# Remodelling a minibinder for a Listeria DUF5082 protein

A tryptophan sits in a loop at one end of an otherwise largely helical site on the target, a DUF5082 domain-containing protein from Listeria. The binder was a 91-residue miniprotein with two helices. All structures and binding outcomes described here were computed, not measured.

Target sequence: MRIEPRSEQIHQILQQLKKEYRINDDKLYEVKQKQARLESVEMTIFEIEREKEELLLQAREVWHGSLGTSVADDAAETGHQNLRKLRQTLEQTRDDLQEEKQGIQNRLYEIEEQRQVLHKELKR

Starting binder: MKKLKKEIKELEKQIKFFKYAHLLLLRDVERYEEALRELEKDTDDEDSEDDVYDYIKEPGQQFDEEVEFWDEMAKKAEKRLKELKKKEKKE

Here is the predicted structure of the unmutated complex.
């Protein structure tokens, strides 16, 4: 069994850190892309919700009597219940992506700190 | 006499609104589904993230019920309009 000098061990560790940095940098790009697409979905749903609410307000102007008002109110309540589940799912997905992003950023920071310590050690 | 003509005009306004609502929600379903397809591109791999998109699909199915509601209201109002116009011709 061959015992390698410390400088050789440090260079092997630095090579592994460089590889890990690239992997995490690629993951960070992918998470940011997912965040942008999720934001687009959230915007689209918000616009659709607003349009449906305006529709129901217009329905009350066009549709006389208590029956028309009751039908419009029932449709609005059903829509709110469905959207609550959707909003909860989107919020959880957003939180998961942010947590993943933060973890990747923390690892990149740790890698840079480790590289600095090891480079300093090589100079001694 | 004048009440019948007023009722016909109000019903015609309602029919225009019901048809507008139907078409608007059809467009909204297409917009929603297109947005989901963009999000789904990130999970095309053999990963298990398909469960997230399946969970999000459920509100789109509920949109179909809303689209059908306005279509049915337009159809019922058109049938009523035909009845009122026959009544107007006899007067």
């Amino acid at each position: 069994m061959r015992i390698e000098p410390r400088s050789e061990q440090i260079h092997q560790i630095l090579q592994q850190l460089k590889k890990e940095y690239r992997i995490n940098d690629d993951k960070l790009y992918e998470v940011k892309q997912k965040q942008a697409r999720l934001e687009s979905v959230e915007m689209t749903i918000f616009e659709i919700e607003r349009e449906k609410e305006e529709l129901l307000l217009q329905a009350r102007e066009v549709w006389h009597g208590s029956l028309g008002t009751s039908v419009a109110d029932d449709a609005a309540e059903t829509g709110h219940q469905n959207l609550r589940k959707l909003r909860q799912t989107l919020e959880q997905t957003r939180d998961d992506l942010q947590e993943e992003k933060q973890g990747i950023q923390n690892r990149l920071y740790e890698i840079e700190e480790q590289r600095q310590v090891l480079h300093k050690e090589l100079k001694r | 006499m004048k009440k019948l003509k007023k009722e016909i005009k109000e019903l015609e306004k309602q029919i225009k609104f019901f048809k507008y609502a139907h078409l608007l929600l059809l467009r909204d379903v297409e917009r929603y589904e297109e947005a989901l397809r963009e999000l789904e591109k990130d999970t095309d791999d053999e990963d298990s993230e398909d469960d997230v998109y399946d969970y999000i699909k459920e509100p789109g199915q509920q949109f179909d019920e809303e689209v059908e509601f306005w279509d049915e209201m337009a159809k019922k109002a058109e049938k009523r309009l035909k009845e009122l116009k026959k009544k107007e011709k006899k007067e």

Each candidate was made from, and compared with, the best design so far, called the reference. Replacements always refer to the binder.

## 1. L25F/V52A

L25F/V52A underperformed the starting design in silico. In the first helix, F25 met target K52 and L55 as leucine had, and in the second, A52 rested against target T89. However, binder I56 lost target L86 and binder F63 lost target I48, suggesting looser hydrophobic packing along the second helix.

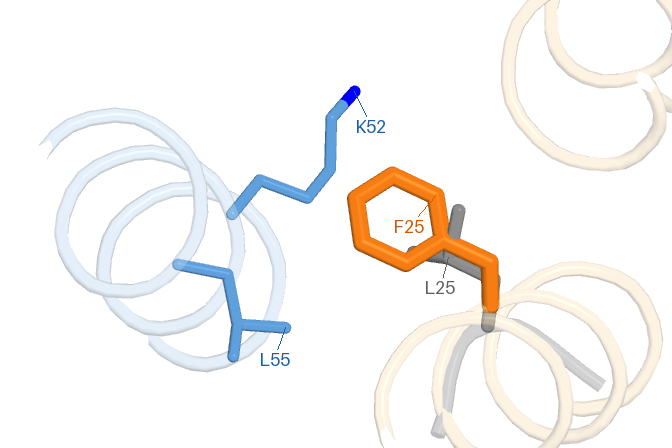
L25F beside target K52 and L55, with the old side chain gray, the new one orange and target residues blue. Dashes in these pictures mark polar contacts in a single prediction; the text goes by what most predictions agree on, which may be fewer bonds.

## 2. E38D/F69L

E38D/F69L brought a predicted loss. Binder position 38 only grazed target R37 with either acid. Binder F69 had lain against target W63 and V71, whereas leucine met target D74, probably a poorer partner for a nonpolar side chain.

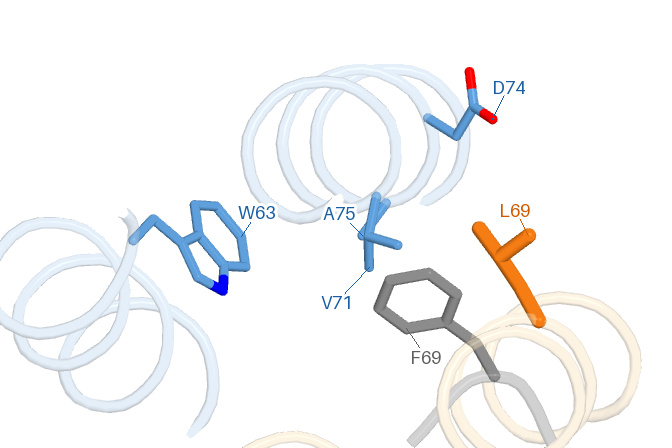
F69L with target W63, V71, D74 and A75.

## 3. Q14L/A35F/E49N

With Q14L/A35F/E49N, the modelled interaction got far weaker, and no reliable binding arrangement emerged. Leucine could not reproduce binder Q14's hydrogen bond to the backbone of target V62, and phenylalanine may have been too bulky where binder A35 faced target V41. Binder E49 had lacked a stable partner. No single cause was isolated.

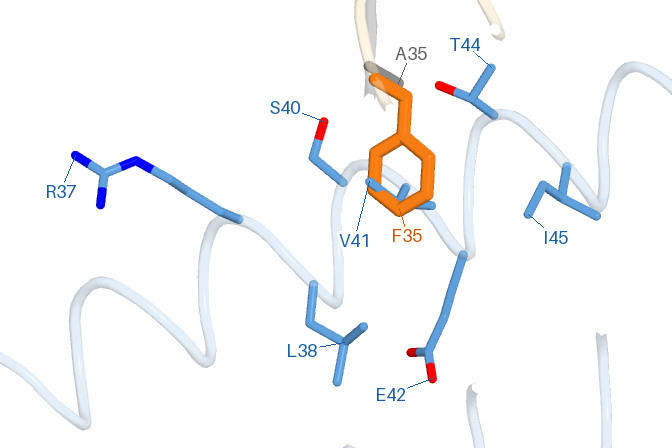
A35F near target L38, V41, T44 and I45, with the variant laid onto the earlier design's pose.

## 4. T43G/Y55E

T43G/Y55E left predicted binding essentially unchanged. Binder loop position 43 stayed clear of the target. Binder E55 only brushed target T89, where tyrosine had packed, and the salt bridge from binder R27 to target E51 disappeared. Neither contact seemed essential.

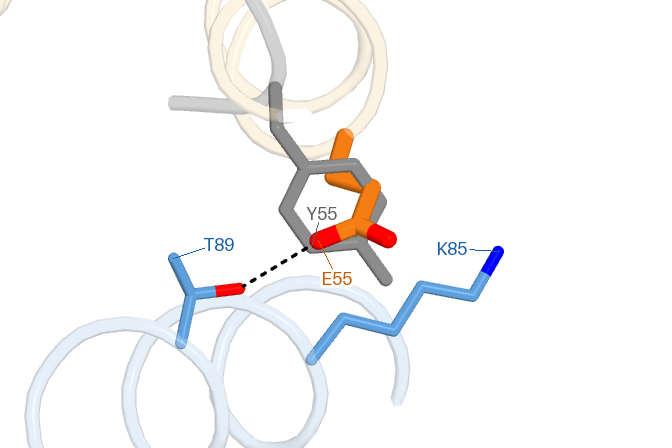
Y55E beside target K85 and T89.

## 5. A35I/E38W/Y55D

A35I/E38W/Y55D performed about as well as the reference in silico. Binder I35 reached beyond target V41 to T44 and I45, and binder W38 covered target R37, L38 and V41. Against this, binder D55 made only glancing contact, binder L39 lost its packing, and binder D42 lost its salt bridge to target R37. Gains and losses may have cancelled.

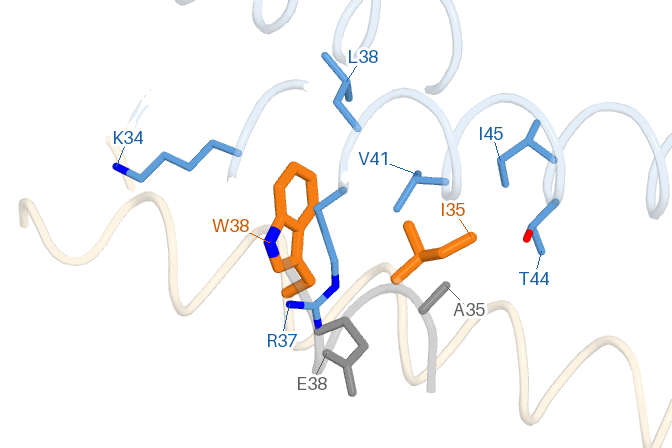
A35I and E38W with target R37, L38, V41, T44 and I45.

## 6. S48I/Y55E

For S48I/Y55E, neither gain nor loss was predicted. Binder loop position 48 remained unengaged, while binder E55 now hydrogen-bonded to target T89. Binder D47 also formed a salt bridge with target K34. Such exposed polar contacts often add little, because water competes for them.

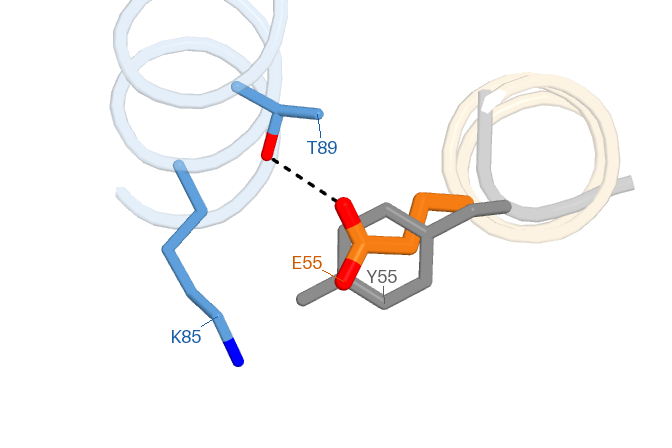
Y55E with target K85 and T89.

## 7. Q14I/L25Q

Q14I/L25Q was expected to be a weaker binder. Binder I14 touched target W63 but gave up the hydrogen bond to target V62, and binder Q25 barely reached target K52 and L55. Binder F69 and W70 both lost target W63, so disturbed aromatic packing was a plausible cause.

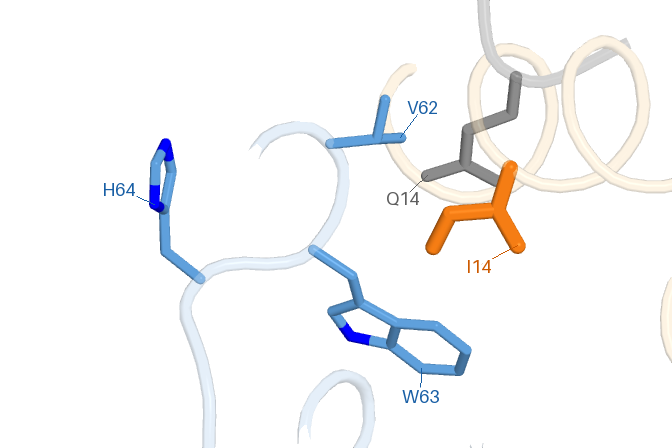
Q14I beside target V62, W63 and H64.

## 8. L24F/Q62D/E66D

The modelled interaction got weaker with L24F/Q62D/E66D. Binder F24 lay against target E51, which leucine had only skimmed. Binder D62 kept the hydrogen bond to target N82, and binder D66 kept the salt bridge to target K52. The contacts did not explain the loss.

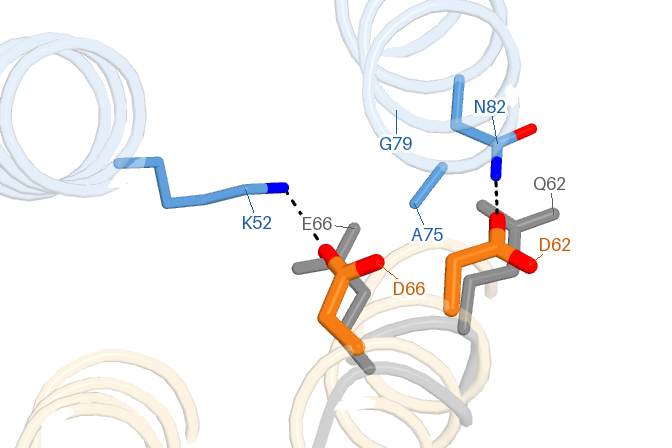
Q62D and E66D near target K52 and N82.

## 9. E10P/Y32K/E49R

E10P/Y32K/E49R matched the reference in silico. Binder positions 10 and 49 had no lasting partners before or after. Binder Y32 had packed against target I45 and L86, while lysine only grazed target I45 and I48. Binder L36 took up contact with target L86, perhaps compensating.

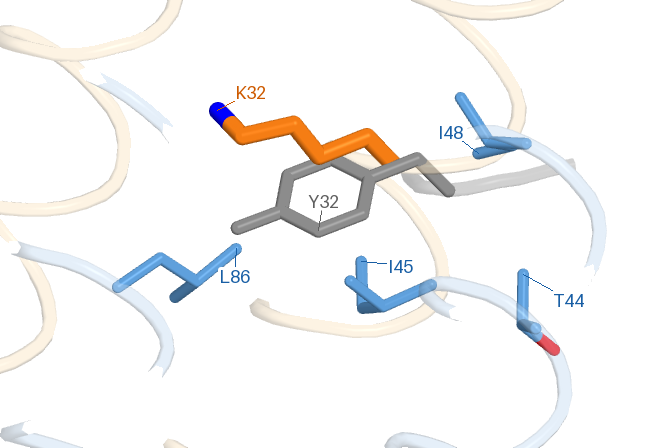
Y32K with target I45, I48 and L86.

## 10. Y20F/L25F

A large predicted loss followed Y20F/L25F. Both binder positions had packed against target L55; now F20 scarcely touched it and F25 kept only target K52. Uncovering that leucine may have been costly, although the replacements were chemically conservative.

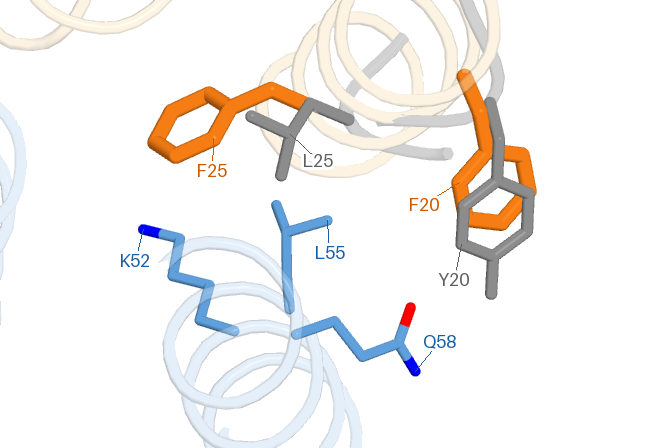
L25F and Y20F with target K52, L55 and Q58.

## 11. M1S/F17L/K87E

M1S/F17L/K87E underperformed in silico. Binder positions 1 and 87 lay outside the interface. Binder F17 had spanned target L55, Q58, A59 and V62, but the smaller leucine missed L55, as binder Y20 now did too. Binder F69 also left target W63. Thinner hydrophobic coverage was the likeliest explanation.

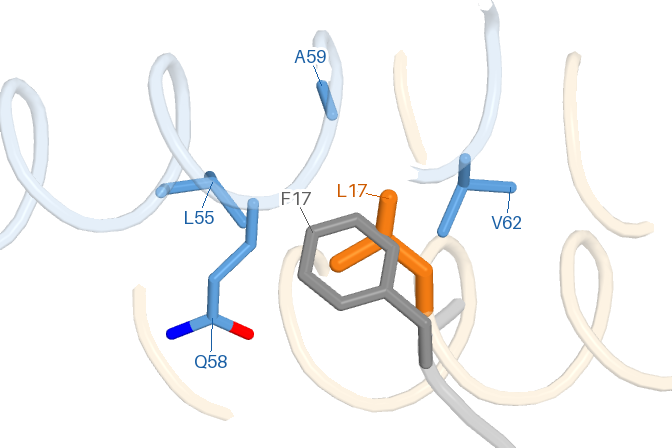
F17L against target L55, Q58, A59 and V62.

## 12. K13E/R31L/E66D

K13E/R31L/E66D was expected to be a much weaker binder, and its position on the target was uncertain. Binder R31 had formed salt bridges with target E47 and E51, which leucine could not do. Binder K13, previously just touching target V62, reversed its charge, and binder E66, the partner of target K52, was shortened. Any of these could have contributed.

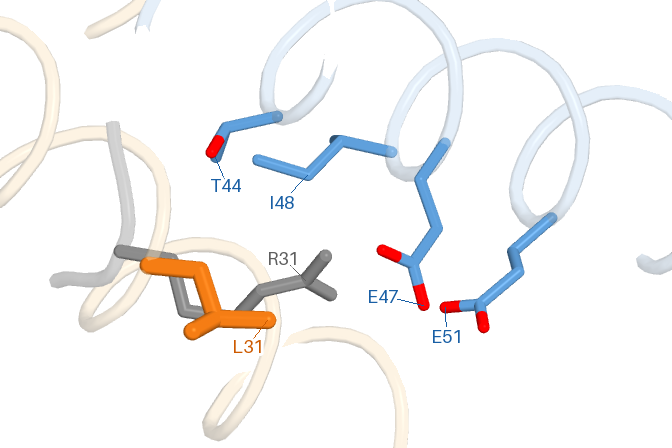
R31L with target T44, E47, I48 and E51.

## 13. E10N/L25Y

E10N/L25Y made no clear difference to the modelled interaction. Binder position 10 stayed unengaged, and binder Y25 retained target K52 and L55. The binder shifted, trading the packing of its I56 and F63 for other contacts with target L86 and N82. A ring could thus fit at position 25, so bulk alone did not explain the L25F candidates.

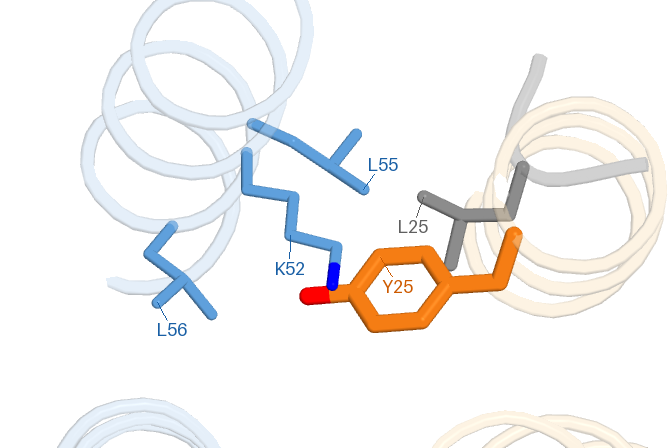
L25Y beside target K52, L55 and L56.

## 14. R31M/E38K/F69I

R31M/E38K/F69I underperformed severely in silico, leaving no dependable model of the complex. Methionine removed the charge that paired with target E47 and E51, lysine put a positive charge near target R37, and isoleucine removed a ring from beside target W63. Both candidates lacking binder R31 had now fared very poorly, implicating it without isolating it.

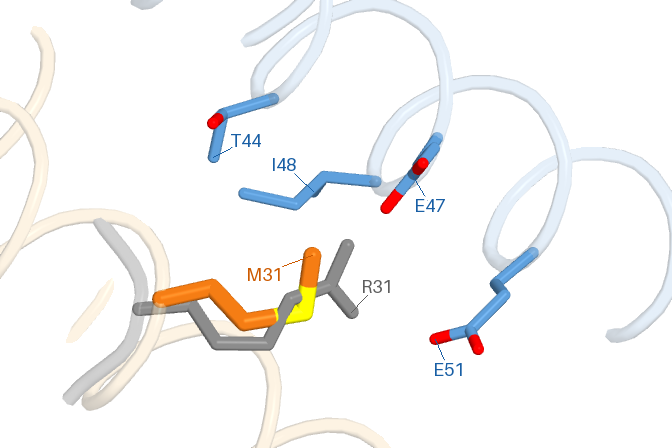
R31M with target T44, E47, I48 and E51.

## 15. F18M/L39Q/F63W

Predicted binding held steady with F18M/L39Q/F63W. Binder M18 preserved contact with target W63, which binder Q14 and F17 also joined. Binder Q39 exchanged target L38 and V41 for R37, while the binder's new W63 kept target I48 and exchanged K52 for L86. Packing appeared redistributed rather than improved.

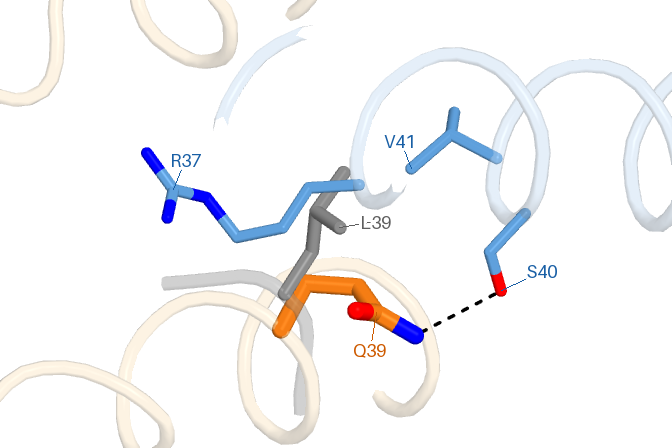
L39Q near target R37, S40 and V41, with the old binder laid onto the new pose.

## 16. L24F/S48I/P59M

L24F/S48I/P59M outperformed the starting design in silico and became the reference. Binder F24 packed against target E51 and L55, binder I48 lightly touched target L38 and T93, and binder M59 met target N82 where proline had met L86. Proline lacks the amide hydrogen needed for helical hydrogen bonding, so its removal may have steadied the second helix. The other replacements had appeared earlier without a gain, pointing to P59M, though it was never tested alone.

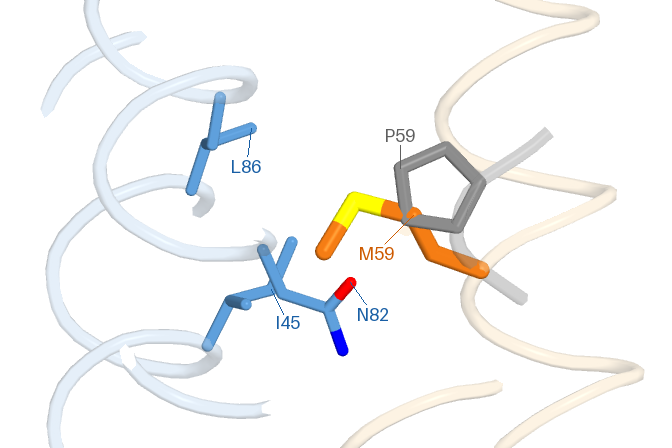
P59M with target I45, N82 and L86.

## 17. Y20Q/D28E/Y55W

Relative to the new reference, Y20Q/D28E/Y55W gave a predicted loss. Binder W55 added target I45 and L86 to tyrosine's partners, K85 and T89, while binder E28, like aspartate, lay unfavorably near target E51. Binder Q20 barely reached target L55, and binder A21 and L25 lost it. Exposing that leucine may have outweighed the added packing.

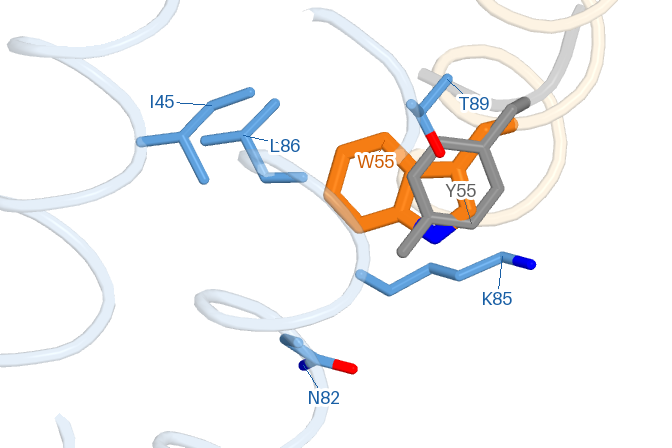
Y55W among target I45, N82, K85, L86 and T89.

## 18. Y32V/E38Y

The modelled interaction weakened with Y32V/E38Y. Binder Y38 rested against target R37 as glutamate had, but binder V32 only skimmed target I45 and I48, which tyrosine had covered. Binder Q14 and L25 also lost target V62 and L55, respectively. Since lysine had been tolerated at position 32, these wider losses may have mattered too.

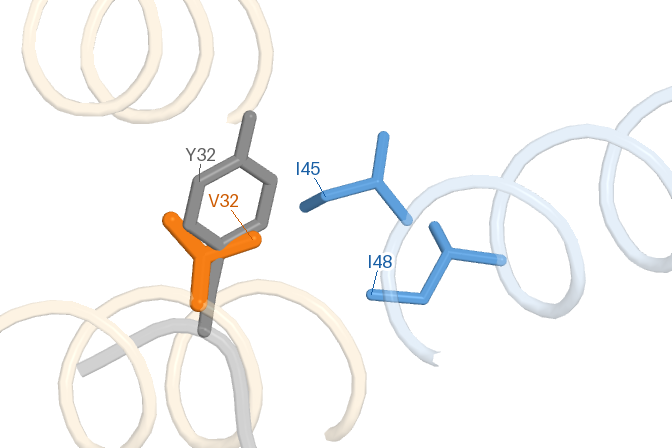
Y32V beside target I45 and I48.

## 19. Q14E/E49F

Q14E/E49F was expected to be a stronger binder and became the reference. Binder E14 kept target V62 and added W63. At binder position 49, previously unengaged, phenylalanine settled against target K34, L38 and T93, while binder D45 and D47 lost their salt bridges to K34. Burying nonpolar surface plausibly repaid those losses, though the replacements were not separated.

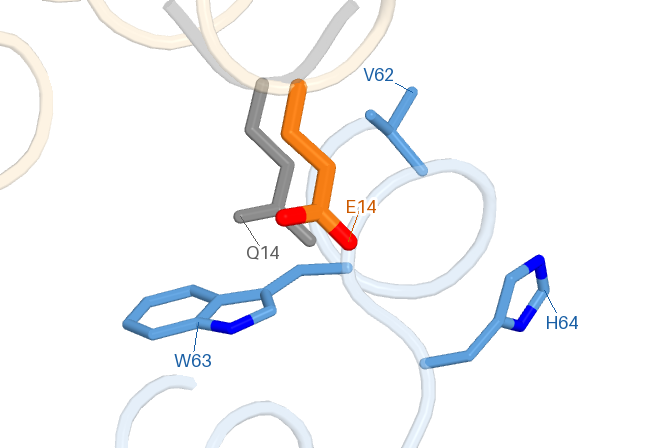
Q14E with target V62, W63 and H64.

## What the predictions favor

The best design carried Q14E/L24F/S48I/E49F/P59M. It far outperformed the start in silico, with a confidently modelled interface.

Final binder: MKKLKKEIKELEKEIKFFKYAHLFLLRDVERYEEALRELEKDTDDEDIFDDVYDYIKEMGQQFDEEVEFWDEMAKKAEKRLKELKKKEKKE

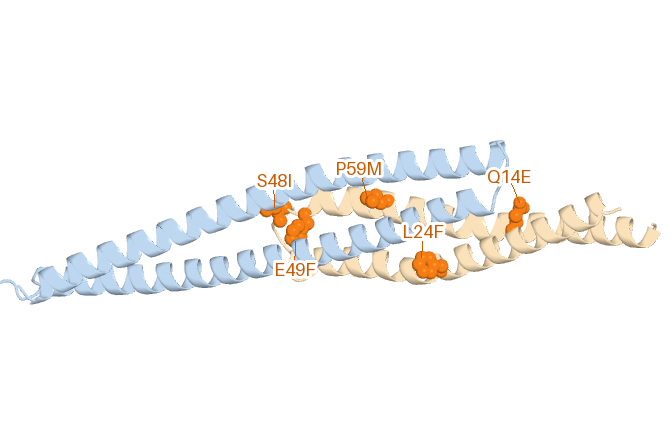
The final complex, with the target pale blue, the binder pale orange and side chains that differ from the start as orange spheres.

The predictions favored nonpolar coverage along the whole site. Binder F18, F69, W70 and M73 surrounded target W63, with methionine tolerated at 18, while binder F17, Y20, A21 and L25 covered target L55. Centrally, binder Y32, I56 and F63 packed against the target's I45, I48 and L86 patch. At the far end, binder I48 met target L97, and binder F49 and V52 met target L38 and T93.

The favored polar residues complemented the target: binder R31 at target E47, binder E66 at target K52, and binder Q62 at target N82. Binder position 14 did best with glutamate, position 59 did well with methionine in place of proline, and position 55 tolerated acids.

The changes to avoid, all inferred from combined replacements, were removing the charge at binder 31, losing the ring at 17 or 69, replacing Y20, shortening E66, and placing aliphatic residues at 14 or phenylalanine at 25 or 35. Added contacts often brought no predicted gain, particularly when target L55 or W63 lost its cover.